User: The target is a POTRA domain-containing protein from Bacteroidota, possibly just one domain of it: MARLFILLVTVICFEFSNAQLKPFPGAPKPLTEKQEELEEKNRSCVHRDKFSQQQRLKLYPFNKAAQVQIVSFDKPDTLIEGKLPMKNKKVDYSQLKEIKTLEKAEIDSLTDILYNNGYRGEFHMEMESLCYNPRNAILFADSTGKAFAFIELCFECQGYKTSSSAVKTGDFCDQKYKLIQTFFSKHGIEFGTKENADE

The starting design is an 86-residue minibinder: MKFNPEDLTKAILAYERGEEGADRAFRRQIRLLIDAEGIKLGEERVFVFPNPDDPSKVVEIIIHYRKDGRIEVKVQIRRRRPGDEQ

Co-folded model of the target and the binder:
Amino acid sequence: MARLFILLVTVICFEFSNAQLKPFPGAPKPLTEKQEELEEKNRSCVHRDKFSQQQRLKLYPFNKAAQVQIVSFDKPDTLIEGKLPMKNKKVDYSQLKEIKTLEKAEIDSLTDILYNNGYRGEFHMEMESLCYNPRNAILFADSTGKAFAFIELCFECQGYKTSSSAVKTGDFCDQKYKLIQTFFSKHGIEFGTKENADE
Amino acid sequence: MKFNPEDLTKAILAYERGEEGADRAFRRQIRLLIDAEGIKLGEERVFVFPNPDDPSKVVEIIIHYRKDGRIEVKVQIRRRRPGDEQ
């Protein structure tokens, strides 16, 4: 009886000690130059062997995909911003400009880019892009060839959207968009992947 | 160092143009704004400034100081509306 009571008190004291450790607030006061440099470095991508090839393939939506495709699409004149073409709430392949179905080695490279590149460290200020005008996507298709999930990408604006919150993307650290953009260009998707948007 | 709306809008426009060092300058101006306005944990604030390059437009900044200590910043350049005057 007394030993169990002492253990409960010890556990409670530990929780109160941890509960007094508040998350470090953002910077309500100006950071020093050194602190700003650290924040900037911490947002940068670092490659780590966090996930093996097999582990990366177990992440949704790769674990459900019979095919993985990278694509481009144009903005129709009737829209203010680009959008992955949809018909009846499904991806409309007939409106895609370029389509590449990835081979096994290319899926290995893509999953390494997505899941093994992440933030160097902690940072406190997240900024959302002023624009979002996508021209590209990663599509995940079932055995019938129909896309059941996607990652929509705006390389120019450095933004993304997913088909659902279940899609695992990894961290979008500062260089991630350029890594994905280079992968798209290397594997035959040229529309939307050029650094100079004035084509 | 004191918050100056002109320095903030200059930093935003430099960032939009992709100028070197503009990202750091923009983030610094946001921190100065947070300090000057006394924004607290869990608070969301909206700020609207004139666009010096286009008088028909404004720069809208939404700052959410999350309860977990993260700062989320959304910036939009949009058309001026009645009631945007500061």

How does it sit?

Advisor: All structures and binding effects here are computed, not measured. The binder's third strand pairs with the target's H124 to E128 stretch through backbone hydrogen bonds from I71 and V73. Its second helix covers target M125 and M127, reaches the loop around P28 and P30, and faces a helix bearing E33, E36, E40 and R43.

User: The first trial is I30R. Binder I30, in the second helix, rests against target M125. Would this variant be expected to bind better than the start?

Advisor: Probably not; it is predicted to fall far short, with no reliable bound arrangement. The likely cause is a long, charged side chain forced into a nonpolar contact beside the paired strands. The starting design remains the current lead.

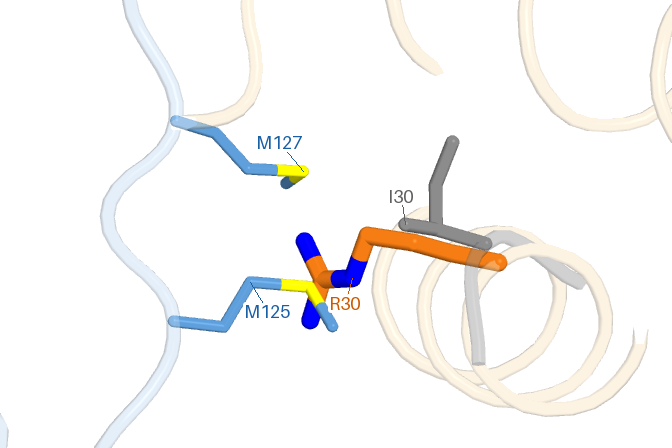
I30R laid onto the earlier pose near M125 and M127, with the old side chain gray, the new one orange and target residues blue. In every panel, a dashed line is a polar contact in that particular model; some don't hold up in repeat predictions, and the text doesn't count them.

User: Binder E16, in the first helix, leans on target L130. What is the verdict on E16V?

Advisor: Neutral, by prediction, so it is not kept. Valine makes no lasting contact with the target, which suggests the touch on L130 contributes little.

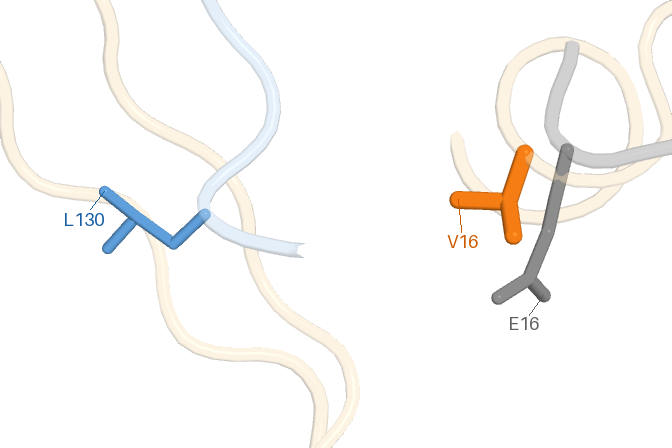
E16V beside target L130.

User: Binder R70, on the third strand, forms a salt bridge with target E126. True or false: R70L strengthens predicted binding.

Advisor: True, and it becomes the current lead. Leucine lies against target H124, M125 and E126, while binder R28 gains a salt bridge to target E36. Nonpolar cover over the paired strands may be worth more than an ion pair that competes with water.

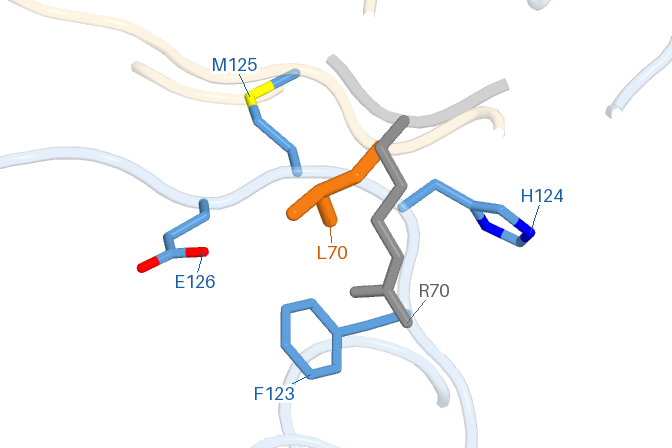
R70L with target F123 through E126.

User: Binder D68 sits in a loop without steady target contact. Does D68Q improve the computed affinity?

Advisor: No, it holds steady, and the lead is unchanged. Glutamine also stays clear of the target. Binder L70 loses its touch on target M125, apparently at little cost.

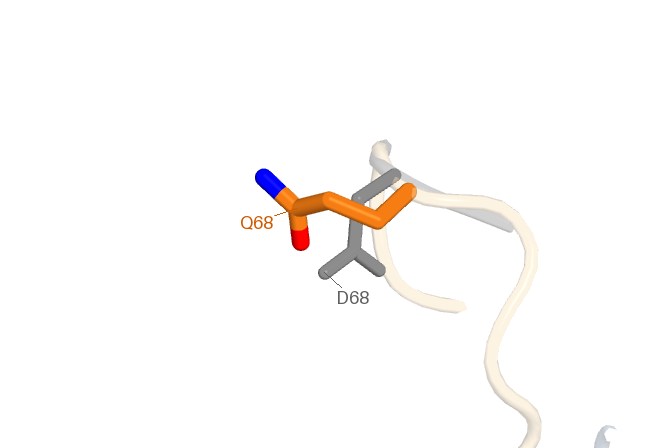
D68Q, with the old binder laid onto the new pose and no target residue close enough to draw.

User: In the current lead, second-helix R31 touches target L31 and M125 and pairs with E39. Would R31M tighten or loosen the grip?

Advisor: Neither, the predictions say, so arginine stays. Methionine meets target P28, P30, H124 and M125. That nonpolar contact may roughly repay the lost salt bridge.

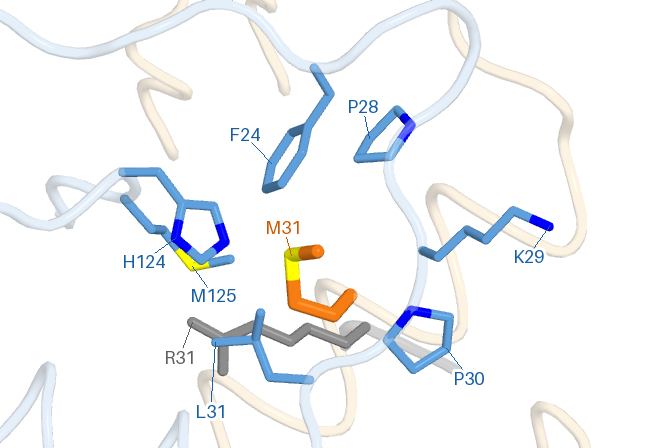
R31M among target P28, P30, H124 and M125.

User: If R31E replaced that same arginine, with its bridge to target E39, would it beat the current lead?

Advisor: Probably not; predicted binding is weaker, and it is dropped. Glutamate touches target P30 and M125 and hydrogen-bonds to the backbone of target L31, but sits close to E36. Trading a salt bridge for repulsion from the acidic helix plausibly explains the loss.

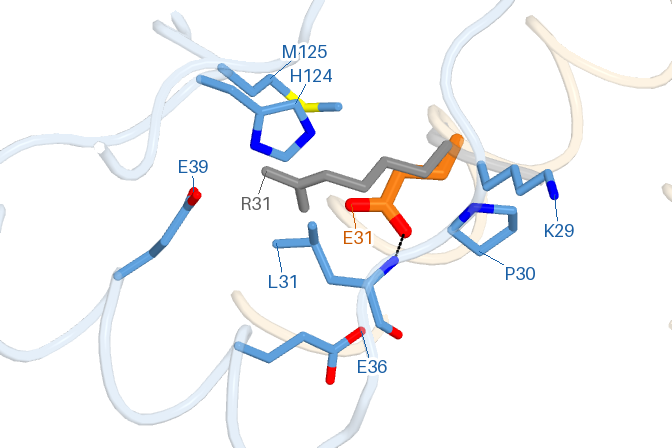
R31E near target P30, L31, E36 and E39.

User: Binder R24, in the second helix, lies against target E36 and forms salt bridges with E37 and E40. Your verdict on R24A?

Advisor: Detrimental in the prediction, so R24 remains. Alanine has no steady hold on the target. Binder R28 also loses its bridge to E36, and binder Y15 and V75 leave target L130, although binder R31 picks up E36. The cost may come from both the vacated spot and these wider shifts.

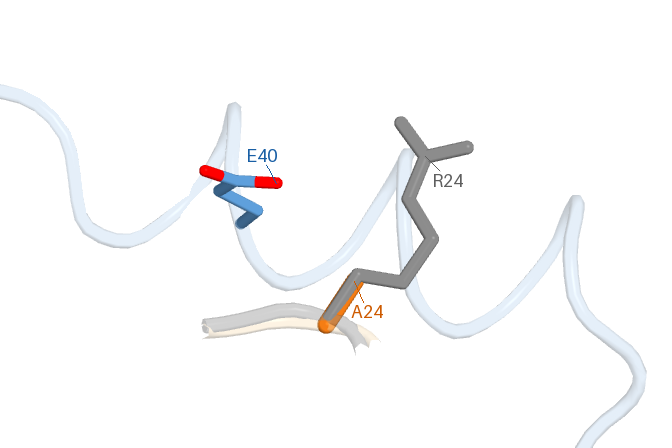
R24A near target E40, with the old binder laid onto the new pose.

User: Next is R24Y+L70T, replacing that arginine at the acidic helix and the leucine over target H124 to E126. True or false: the pair strengthens modelled binding.

Advisor: False; it weakens, and neither mutation is kept. Tyrosine still touches target E36 but forms no salt bridges, while threonine contacts target L21 and K22 instead of the strand. The binder's R28 bridge and its contacts with target L130 go too. Either mutation could be responsible.

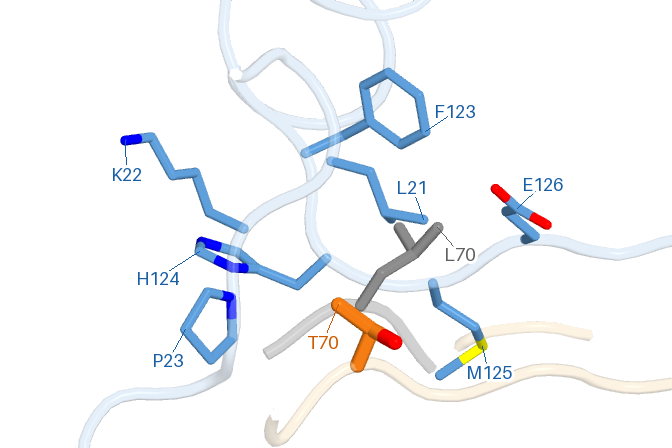
L70T, from the double mutant, with target L21 to P23 and F123 to E126.

User: Back to binder R31, which touches target L31 and M125 and bridges to E39. Does R31Y improve predicted affinity?

Advisor: Yes, and it joins R70L in the current lead. Tyrosine nestles against target F24, P28, K29, P30, L31 and M125. Aromatic rings pack well against prolines, and this one probably fills the space between loop and strand more fully than methionine, without glutamate's repulsion.

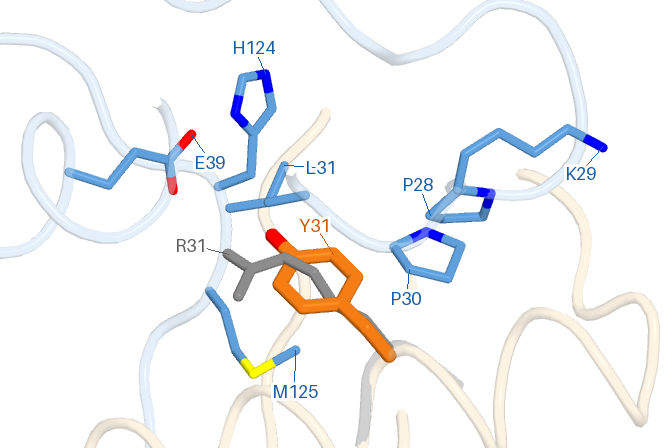
R31Y against target P28 to L31 and M125.

User: Binder R24 still meets target E36, E37 and E40, and binder D35 now pairs with target K29. Would R24N+D35V tighten or loosen the grip?

Advisor: Neither is expected, and the pair is set aside. Asparagine keeps the contact with E36, and valine only grazes target P28 to P30. Both positions lose their salt bridges, so these seem dispensable here, unless one mutation offsets the other. Alanine's loss of E36 contact may therefore matter to its result.

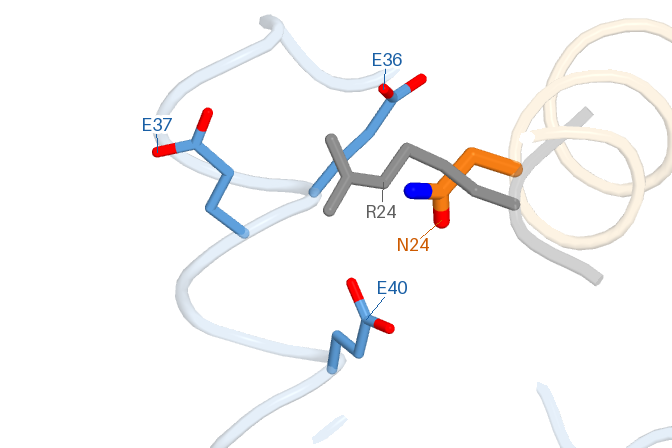
R24N, from the double mutant, facing target E36, E37 and E40.

User: Binder Y15, in the first helix, touches target M127 and L130, while G18, in the following loop, has no steady contact. Would Y15W+G18R outdo the current lead?

Advisor: Most likely, yes; predicted binding improves, and both are carried forward. Tryptophan lies along target M127, E128 and S129. Arginine hydrogen-bonds to the backbone of target E156 and rests against Q158, and binder E16 gains a hydrogen bond to target S129. The wider footprint probably helps, but the credit cannot be divided between the mutations.

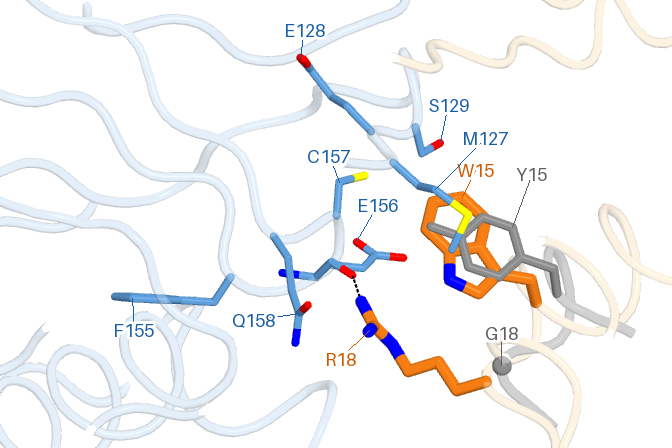
Y15W+G18R with target M127 to S129 and F155 to Q158.

User: In this lead, binder D35, late in the second helix, has no persistent target contact. What is the verdict on D35E?

Advisor: Neutral, as computed, so D35 stays. The longer glutamate merely brushes target P28, K29 and P30, seemingly too lightly to matter.

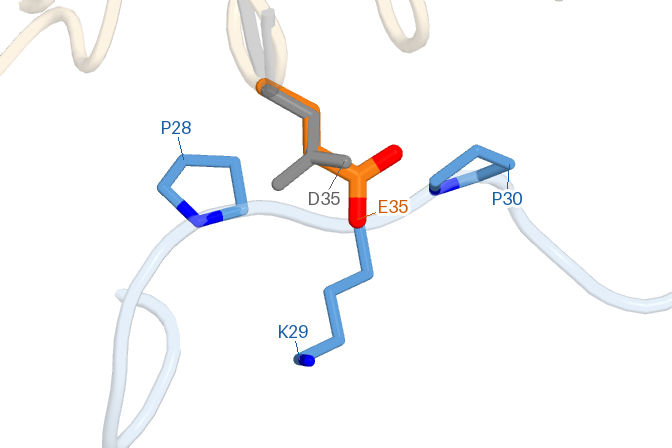
D35E near target P28, K29 and P30.

User: Binder Q29 is also in the second helix and lacks steady target contact. True or false: Q29H strengthens predicted binding.

Advisor: False; it is essentially unchanged, and so is the lead. Histidine does not engage the target either, although neighboring binder residues 30 and 31 do.

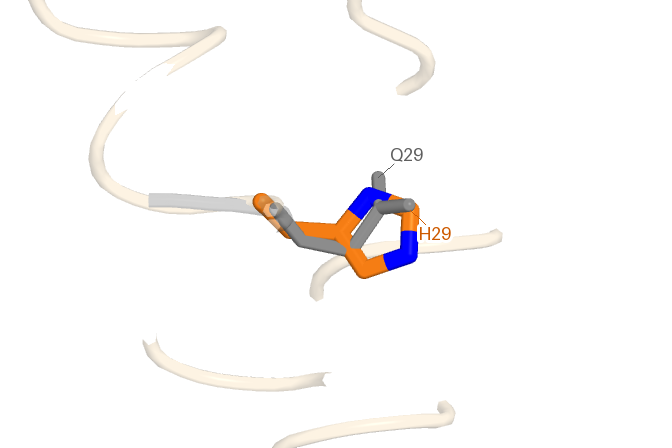
Q29H, with no target residue close enough to draw.

User: Binder F26, in the second helix, sits against target M127, and R79, on the third strand, has no steady contact. Does F26L+R79P improve the modelled affinity?

Advisor: No, it stays level, and neither is adopted. Leucine preserves the M127 contact, and proline stays off the target. Position 26 appears to accept a nonpolar side chain without a ring.

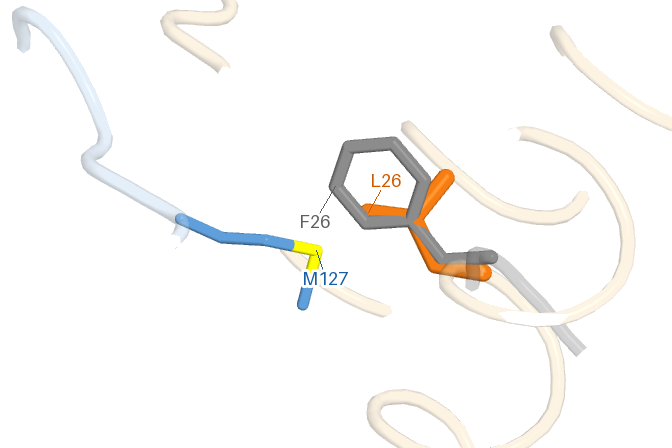
F26L, from the double mutant, against target M127.

User: Binder I39, in a loop, just skims target P28. Would I39V tighten or loosen the grip?

Advisor: Neither, going by the prediction, so isoleucine stays. Valine skims P28 too, and trimming so marginal a contact probably changes little.

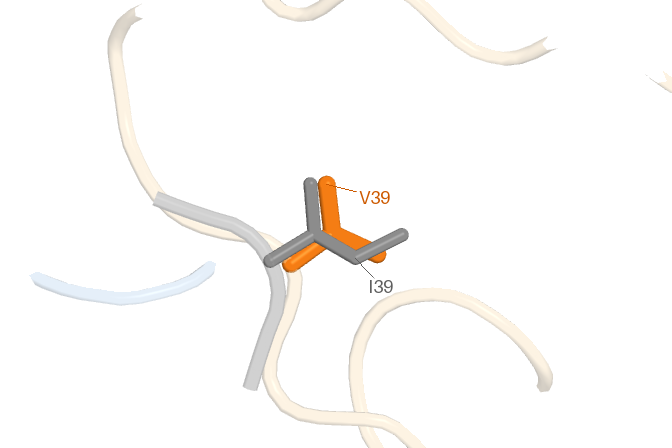
I39V, with no target residue close enough to draw.

User: Which design comes out best overall?

Advisor: The one carrying Y15W+G18R+R31Y+R70L, which has a confidently modelled interface and is predicted to bind far better than the start: MKFNPEDLTKAILAWERREEGADRAFRRQIYLLIDAEGIKLGEERVFVFPNPDDPSKVVEIIIHYRKDGLIEVKVQIRRRRPGDEQ

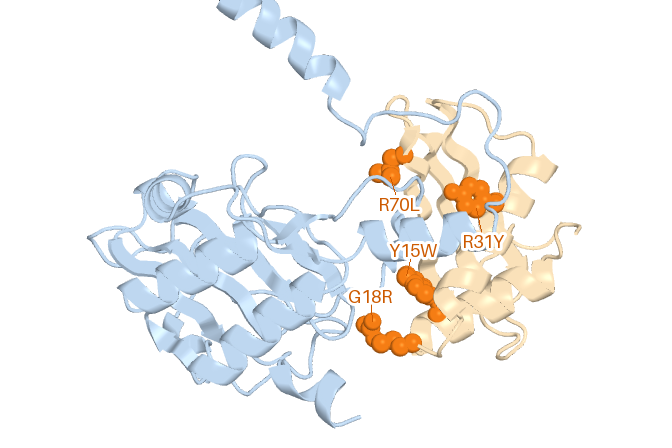
The final complex, with the target pale blue, the binder pale orange and side chains that differ from the start as orange spheres.

User: What does this target want from a binder?

Advisor: The predictions favor strand pairing with nonpolar cover around it. Binder I71, V73 and V75 make backbone hydrogen bonds along target H124 to L130, while binder F26, R27 and I30 cover the target methionines, M125 and M127. Binder position 30 suits isoleucine, 26 tolerates leucine, and 70 does better with leucine than arginine. At 31, tyrosine against the target's proline-rich loop is the best option tried. Binder W15 and R18 are favored as a pair, extending contact toward target S129 and Q158.

Along the target's charged helix, binder D23, R24 and R28 pair with R43, E40 and E36 respectively, though position 24 may mainly need a side chain that reaches E36. The predictions argue against arginine at 30, glutamate at 31, alanine at 24 and the R24Y+L70T combination. The mutations tried at peripheral binder positions 16, 29, 35, 39, 68 and 79 bring no predicted gain.